Student: The target is the hydrogenase maturation factor HypA from Martelella lutilitoris.

Target sequence: MHELSICESLVTIMEEEAERQKFTRVKRVCLEIGPFSGVEIDALRFSFEIAVRGTVAEDAVLDIEQPQTEAKCMVCGNKMAVEDHFAICPHCGSGQLQASGGNMLRIRALEVI

Starting minibinder: GPLPPARRRFWRLRREALREAEGDEAARMRLYDMSGPLARELFPPEAITGEERDPEADADVLRRFERLLARWRRERAAQ

Predicted complex (target, then binder):
């Protein structure tokens, strides 16, 4: 349900953008999904195929990027790139990390006609 | 606009029904499944290229979708 609701919101954005920009079809949707977003990628792909039926994005290719985010070790102060919330500091072994984001989910780009 | 009016109305009607069923995943999935064939009748690949559709055919699909929505709503209310 979480992933389907996300896809329904994306469809609303794309349909409204199609009205504003006067395009008729989305060929490709590029999403950026941070490592702390809580989104299950396989579930999102499944939900996307369902949610786009009967919309400008039907049959669109869904490309997903999962960028690393920067974190700071709260024990030793070193900075590092992290891919998920299970990371540990490579310098001191602490799991006490403070990420500077990584909870985003957004449309990076649309290919349209 | 560049989008066929019937397709936009279909999407808006389905969106309203999906909001009514917030939190009811089984009902929402049934609606997507039941409405998929009608969506394809309104938005075939040829229509994307600007090929005109028969307005009466589009109106018929919308009437059938409205009957589908009424049935779906009754079934939900009986749960």

Tutor: All the structures and binding outcomes here come from prediction, and none from measurement.

Student: What does the first trial, L18->I in the binder's first helix, do?

Tutor: It gives a poorer predicted binder. L18 only grazes the target's E8, yet with isoleucine the complex cannot be modelled reliably. So faint a contact doesn't explain that, though isoleucine's branch near the backbone may suit the helix less well. The starting sequence remains the working design.

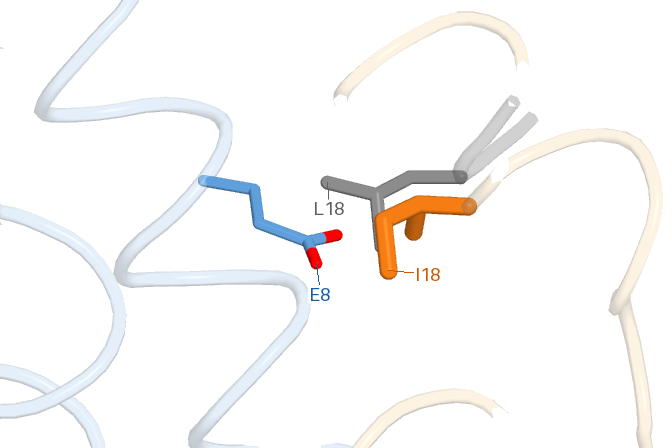
L18->I near the target's E8, with the old side chain gray, the new one orange and target residues blue. Here and below, any dashes link polar atoms that lie close in one sampled model; the discussion ignores those that don't recur across predictions.

Student: And R7->H, in the same helix?

Tutor: The modelled interface improves greatly. R7 forms a salt bridge with the target's E15, whereas H7 hydrogen-bonds to E15 and rests against both it and T55. Elsewhere, the binder's E25 gains a hydrogen bond to the target's M1 backbone, A39 meets the target's G54, and the F43 backbone bonds to the target's R25. The compact ring may let the whole binder settle more snugly. H7 joins the working design.

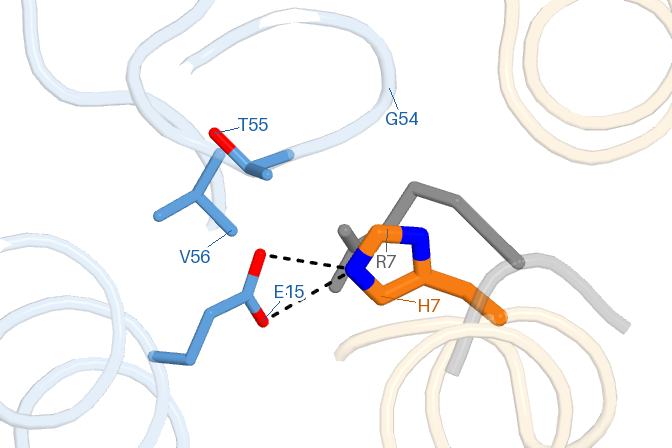
R7->H with the target's E15, G54, T55 and V56.

Student: What about P44->G, in the loop after the binder's second helix?

Tutor: That is predicted to diminish binding. The P44 backbone hydrogen-bonds to the target's R25, which glycine only brushes, and the binder's E25 loses its bond to M1. Proline's rigidity probably holds the loop in a useful shape, so it stays.

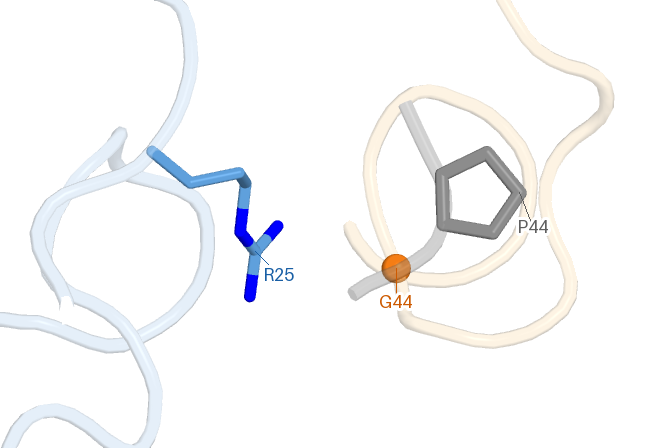
P44->G beside the target's R25.

Student: How does R8->T fare, in the binder's first helix?

Tutor: The variant is expected to be a much weaker binder. R8 lies along the target's E19 and forms a salt bridge with it. Threonine, short and uncharged, hardly reaches E19, and the binder's H7 no longer nestles against E15. This position seems to need arginine's length, its charge or both.

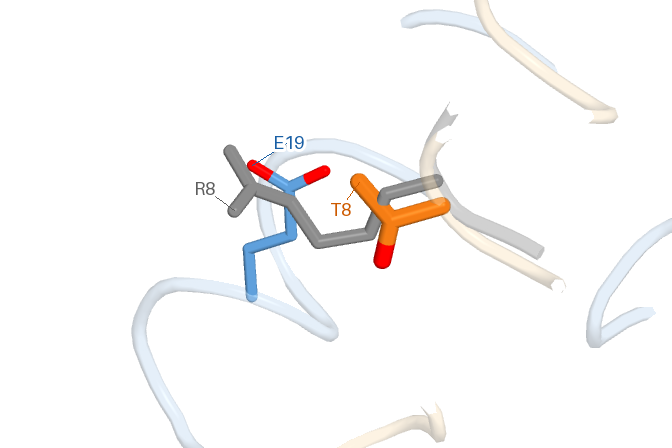
R8->T beside the target's E19.

Student: What happens with M29->V in the binder's second helix?

Tutor: Predicted binding is about the same. M29 sits against the target's I50, while valine makes only light contact with L4 and I50. A smaller hydrophobic residue apparently suffices. H7 loses its packing against E15 here too, so that loss alone need not be costly. With no clear gain, the working design keeps M29.

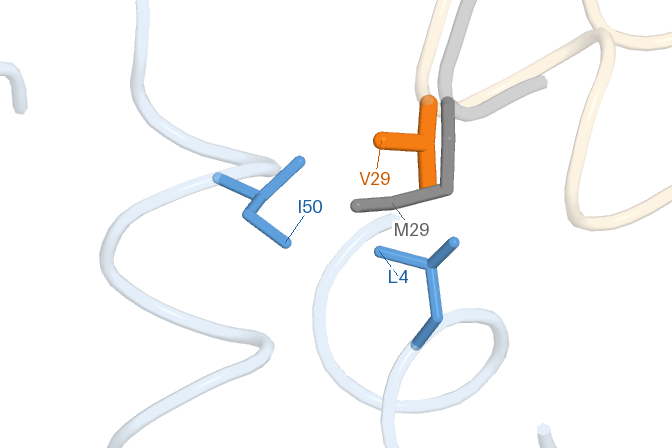
M29->V with the target's L4 and I50.

Student: And P45->G, in the binder's loop?

Tutor: The modelled interface is essentially as good as before. P45 merely skims the target's R25, E58 and D59. With glycine, the backbone hydrogen bonds from the binder's F43 and P44 to R25 disappear, but G45 makes its own, which may compensate. The substitution is not carried forward.

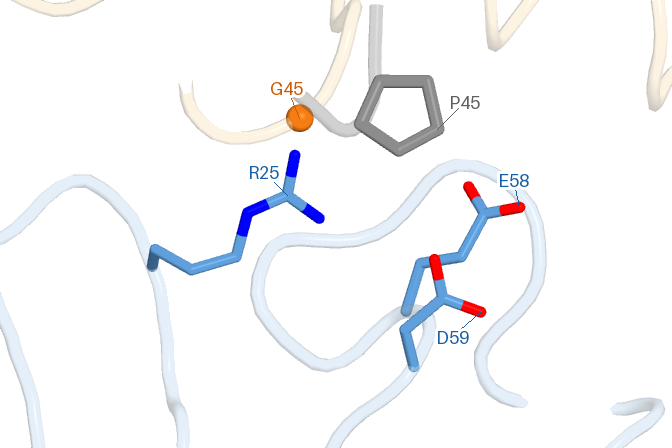
P45->G with the target's R25, E58 and D59.

Student: What does W11->L do in the binder's first helix?

Tutor: It is predicted to diminish binding sharply. Tryptophan's broad ring covers T12 and E15 on a target helix, and leucine retains only E15. The binder's H7, one turn away, also loses both its hydrogen bond and its packing with E15. I infer that W11 both fills space and supports that neighbour, so it stays.

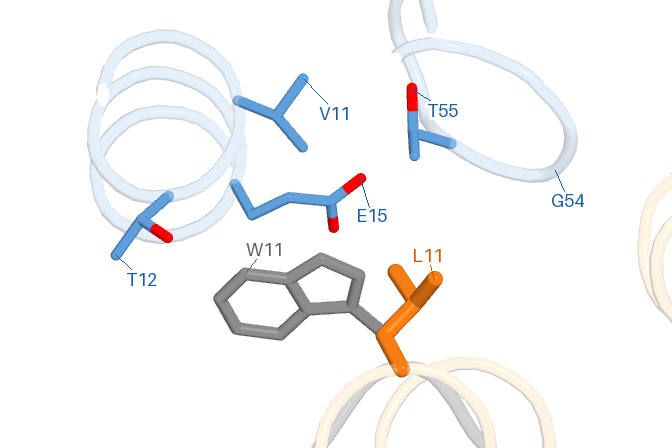
W11->L with the target's V11, T12, E15, G54 and T55.

Student: How about H7->Y on the binder?

Tutor: This is a far poorer predicted binder. Tyrosine keeps histidine's contacts with the target's E15 and T55, and adds hydrogen bonds to the backbone of G54 and V56. The binder's E25 loses its bond to M1, but the contacts don't account for so large a drop. Since arginine also does worse here, the site may prefer a smaller side chain. H7 is retained.

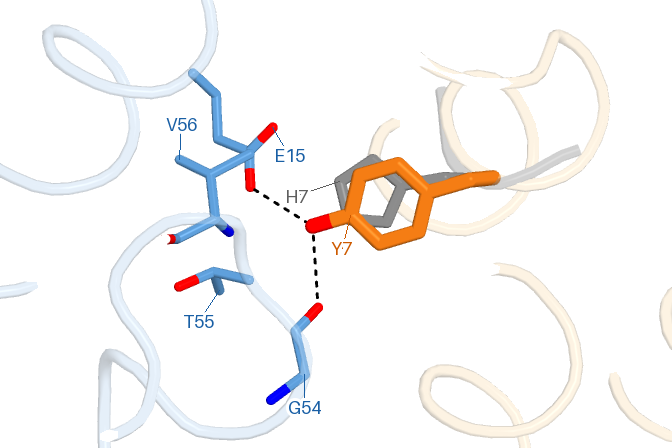
H7->Y with the target's E15, G54, T55 and V56.

Student: What comes of M29->Q in the binder's second helix?

Tutor: The modelled interface deteriorates badly. Where methionine leans on the target's I50, glutamine leaves the binder without a dependable placement, so its contacts can't be read. Glutamine is close to methionine in size but polar, and the smaller valine is tolerated. That suggests hydrophobic character matters more than length here.

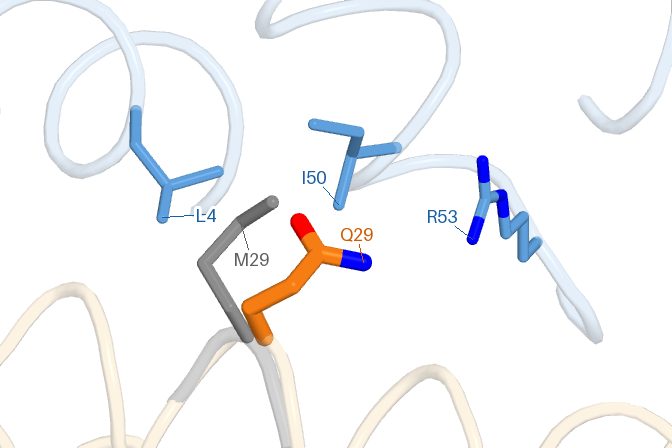
M29->Q, overlaid on the working design's pose, with the target's L4, I50 and R53.

Student: And D33->Q, one turn along that helix?

Tutor: Expect a much weaker binder. D33 forms a salt bridge with the target's R53, and neutral glutamine scarcely meets that arginine. The binder's R8 also loses its salt bridge to E19, and H7 its packing against E15. The charge pair may help position the whole binder, and the working design keeps it.

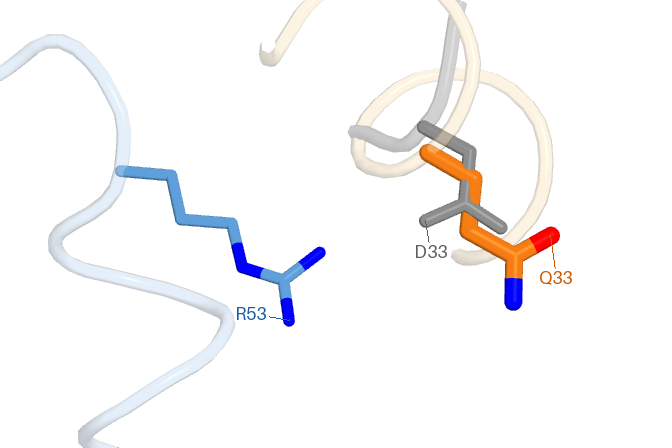
D33->Q beside the target's R53.

Student: What is the result of A39->Q, further along the binder's second helix?

Tutor: Predicted binding falls steeply. A39 fits against G54 in a target loop, and with glutamine no trustworthy arrangement of the complex emerges. Alanine facing glycine lets two backbones approach closely, so there is probably no room for a longer side chain. Alanine stays.

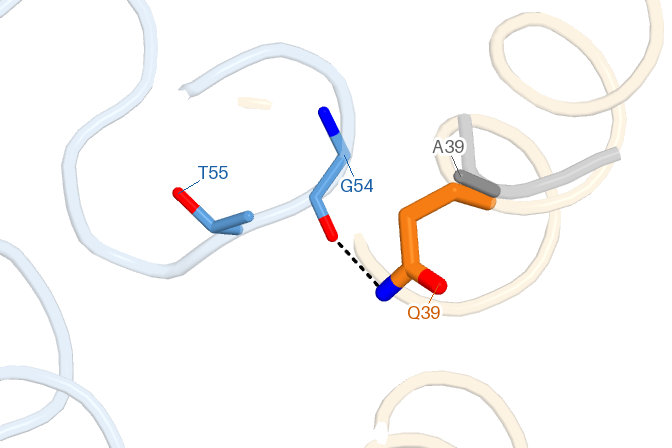
A39->Q with the target's G54 and T55.

Student: What about Y32->L, in the same helix?

Tutor: It makes a far poorer predicted binder. Y32 hydrogen-bonds to the target's E8 and lies against E8, I50 and A51. Leucine keeps only I50, and the binder's H7 loses its packing against E15. Because the ring and the hydroxyl go together, this trial can't say which matters more.

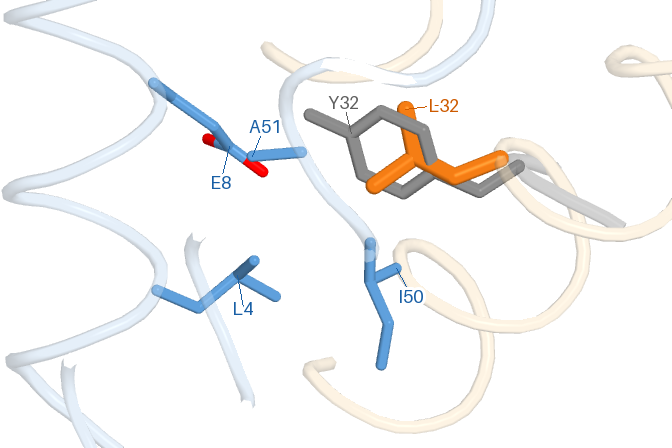
Y32->L with the target's L4, E8, I50 and A51.

Student: How does P44->E in the binder's loop turn out?

Tutor: The modelled interface deteriorates markedly. One might imagine glutamate pairing with the target's R25, but proline's backbone bond to R25 is lost and E44 makes no consistent contact with the target. The binder's F43 also replaces A39 against the target's G54. As with glycine, the loop may shift without proline, so P44 remains.

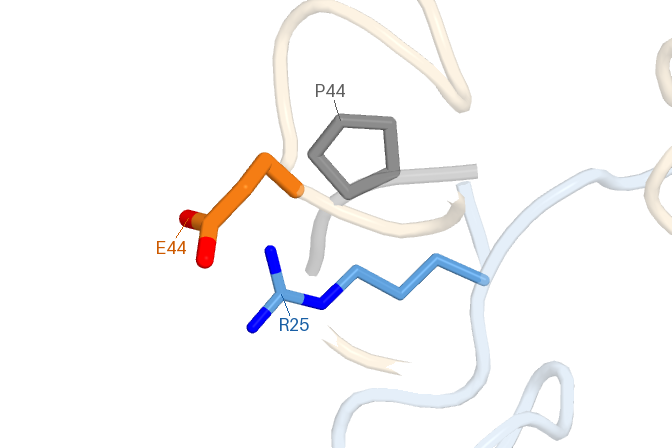
P44->E near the target's R25.

Student: And R28->K, in the binder's second helix?

Tutor: That is predicted to boost binding. R28 has a salt bridge to the target's E8 and a hydrogen bond to S5. Lysine keeps the salt bridge and lays its chain against L4 and E8. The binder's E22 takes over bonding to S5, although this puts it near the like-charged E8, and the binder's E25 loses its bond to M1. The added packing plausibly outweighs those costs. The working design now carries H7 and K28.

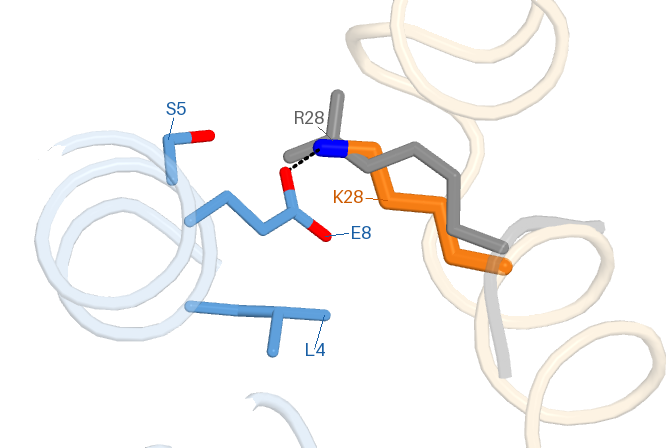
R28->K with the target's L4, S5 and E8.

Student: What does P44->E do with K28 in place?

Tutor: The variant is expected to be a weaker binder, though the drop is smaller than before. E44 again finds no lasting partner, and the backbone bonds to the target's R25 from the binder's positions 43 and 44 both disappear. This fits a structural role for proline, which is kept.

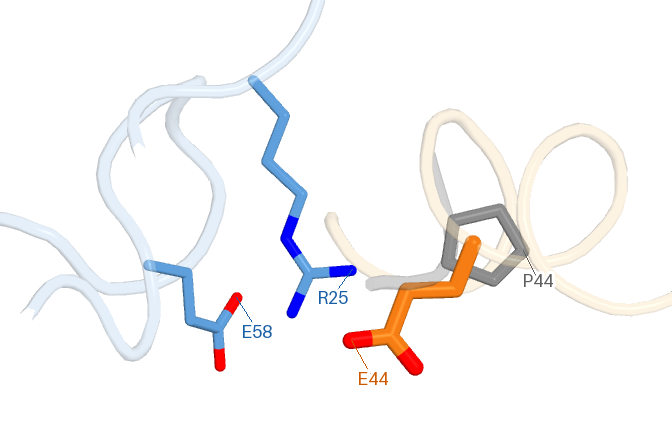
P44->E with the target's R25 and E58.

Student: What happens with Y32->F in the binder's second helix?

Tutor: The modelled interface deteriorates severely. In the working design, Y32 touches the target's L4, E8, I50 and A51 and hydrogen-bonds to E8. With phenylalanine, the binder's position becomes too uncertain to assign contacts. Only the hydroxyl is removed, which points to its bond with E8 as important. Leucine lacks that group too.

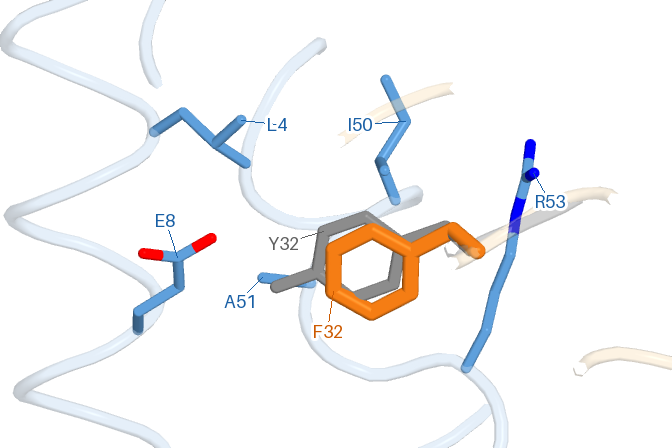
Y32->F, overlaid on the working design's pose, with the target's L4, E8, I50, A51 and R53.

Student: Which design is best overall?

Tutor: The one carrying R7->H and R28->K. It is a far better predicted binder than the start, and its interface is modelled with confidence.

Final sequence: GPLPPAHRRFWRLRREALREAEGDEAAKMRLYDMSGPLARELFPPEAITGEERDPEADADVLRRFERLLARWRRERAAQ

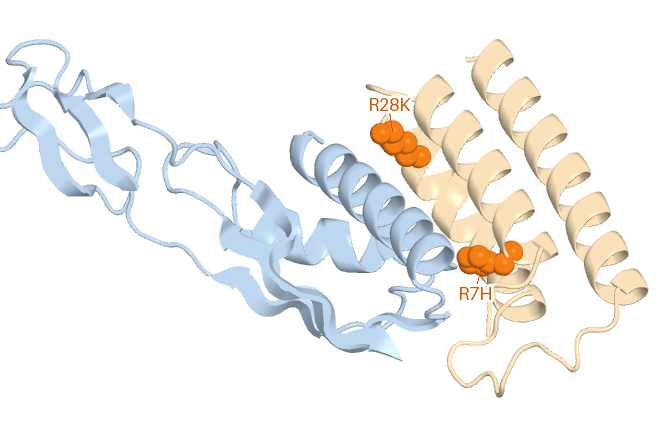
The final complex, with the target pale blue, the binder pale orange and the side chains that differ from the start as orange spheres.

Student: So what does this target want from a binder?

Tutor: Along its acidic helix, the predictions favor histidine at binder position 7 against E15 and T55, arginine at 8 for E19, and tryptophan at 11 over T12 and E15. Around the target's E8, they favor lysine at 28 and tyrosine at 32, hydroxyl included.

Along the target's stretch from I50 to G54, they favor a hydrophobic residue at binder position 29 against I50, aspartate at 33 opposite R53, and a small alanine at 39 against G54. Proline at 44 appears to shape the loop for backbone bonding to the target's R25, while 45 tolerates glycine. The final model also has the binder's R14 bonding to the R53 backbone, R15 and R40 pairing with the target's E16 and E58, and L3 and F43 against its T24 and V56, but no trial varies those positions.

The predictions argue against larger side chains at binder positions 7 and 39, a polar one at 29, isoleucine at 18, removing the charge at 8 or 33, shrinking W11, and replacing Y32 or P44. They also show that extra hydrogen bonds, like those tyrosine makes at 7, do not guarantee a better predicted binder.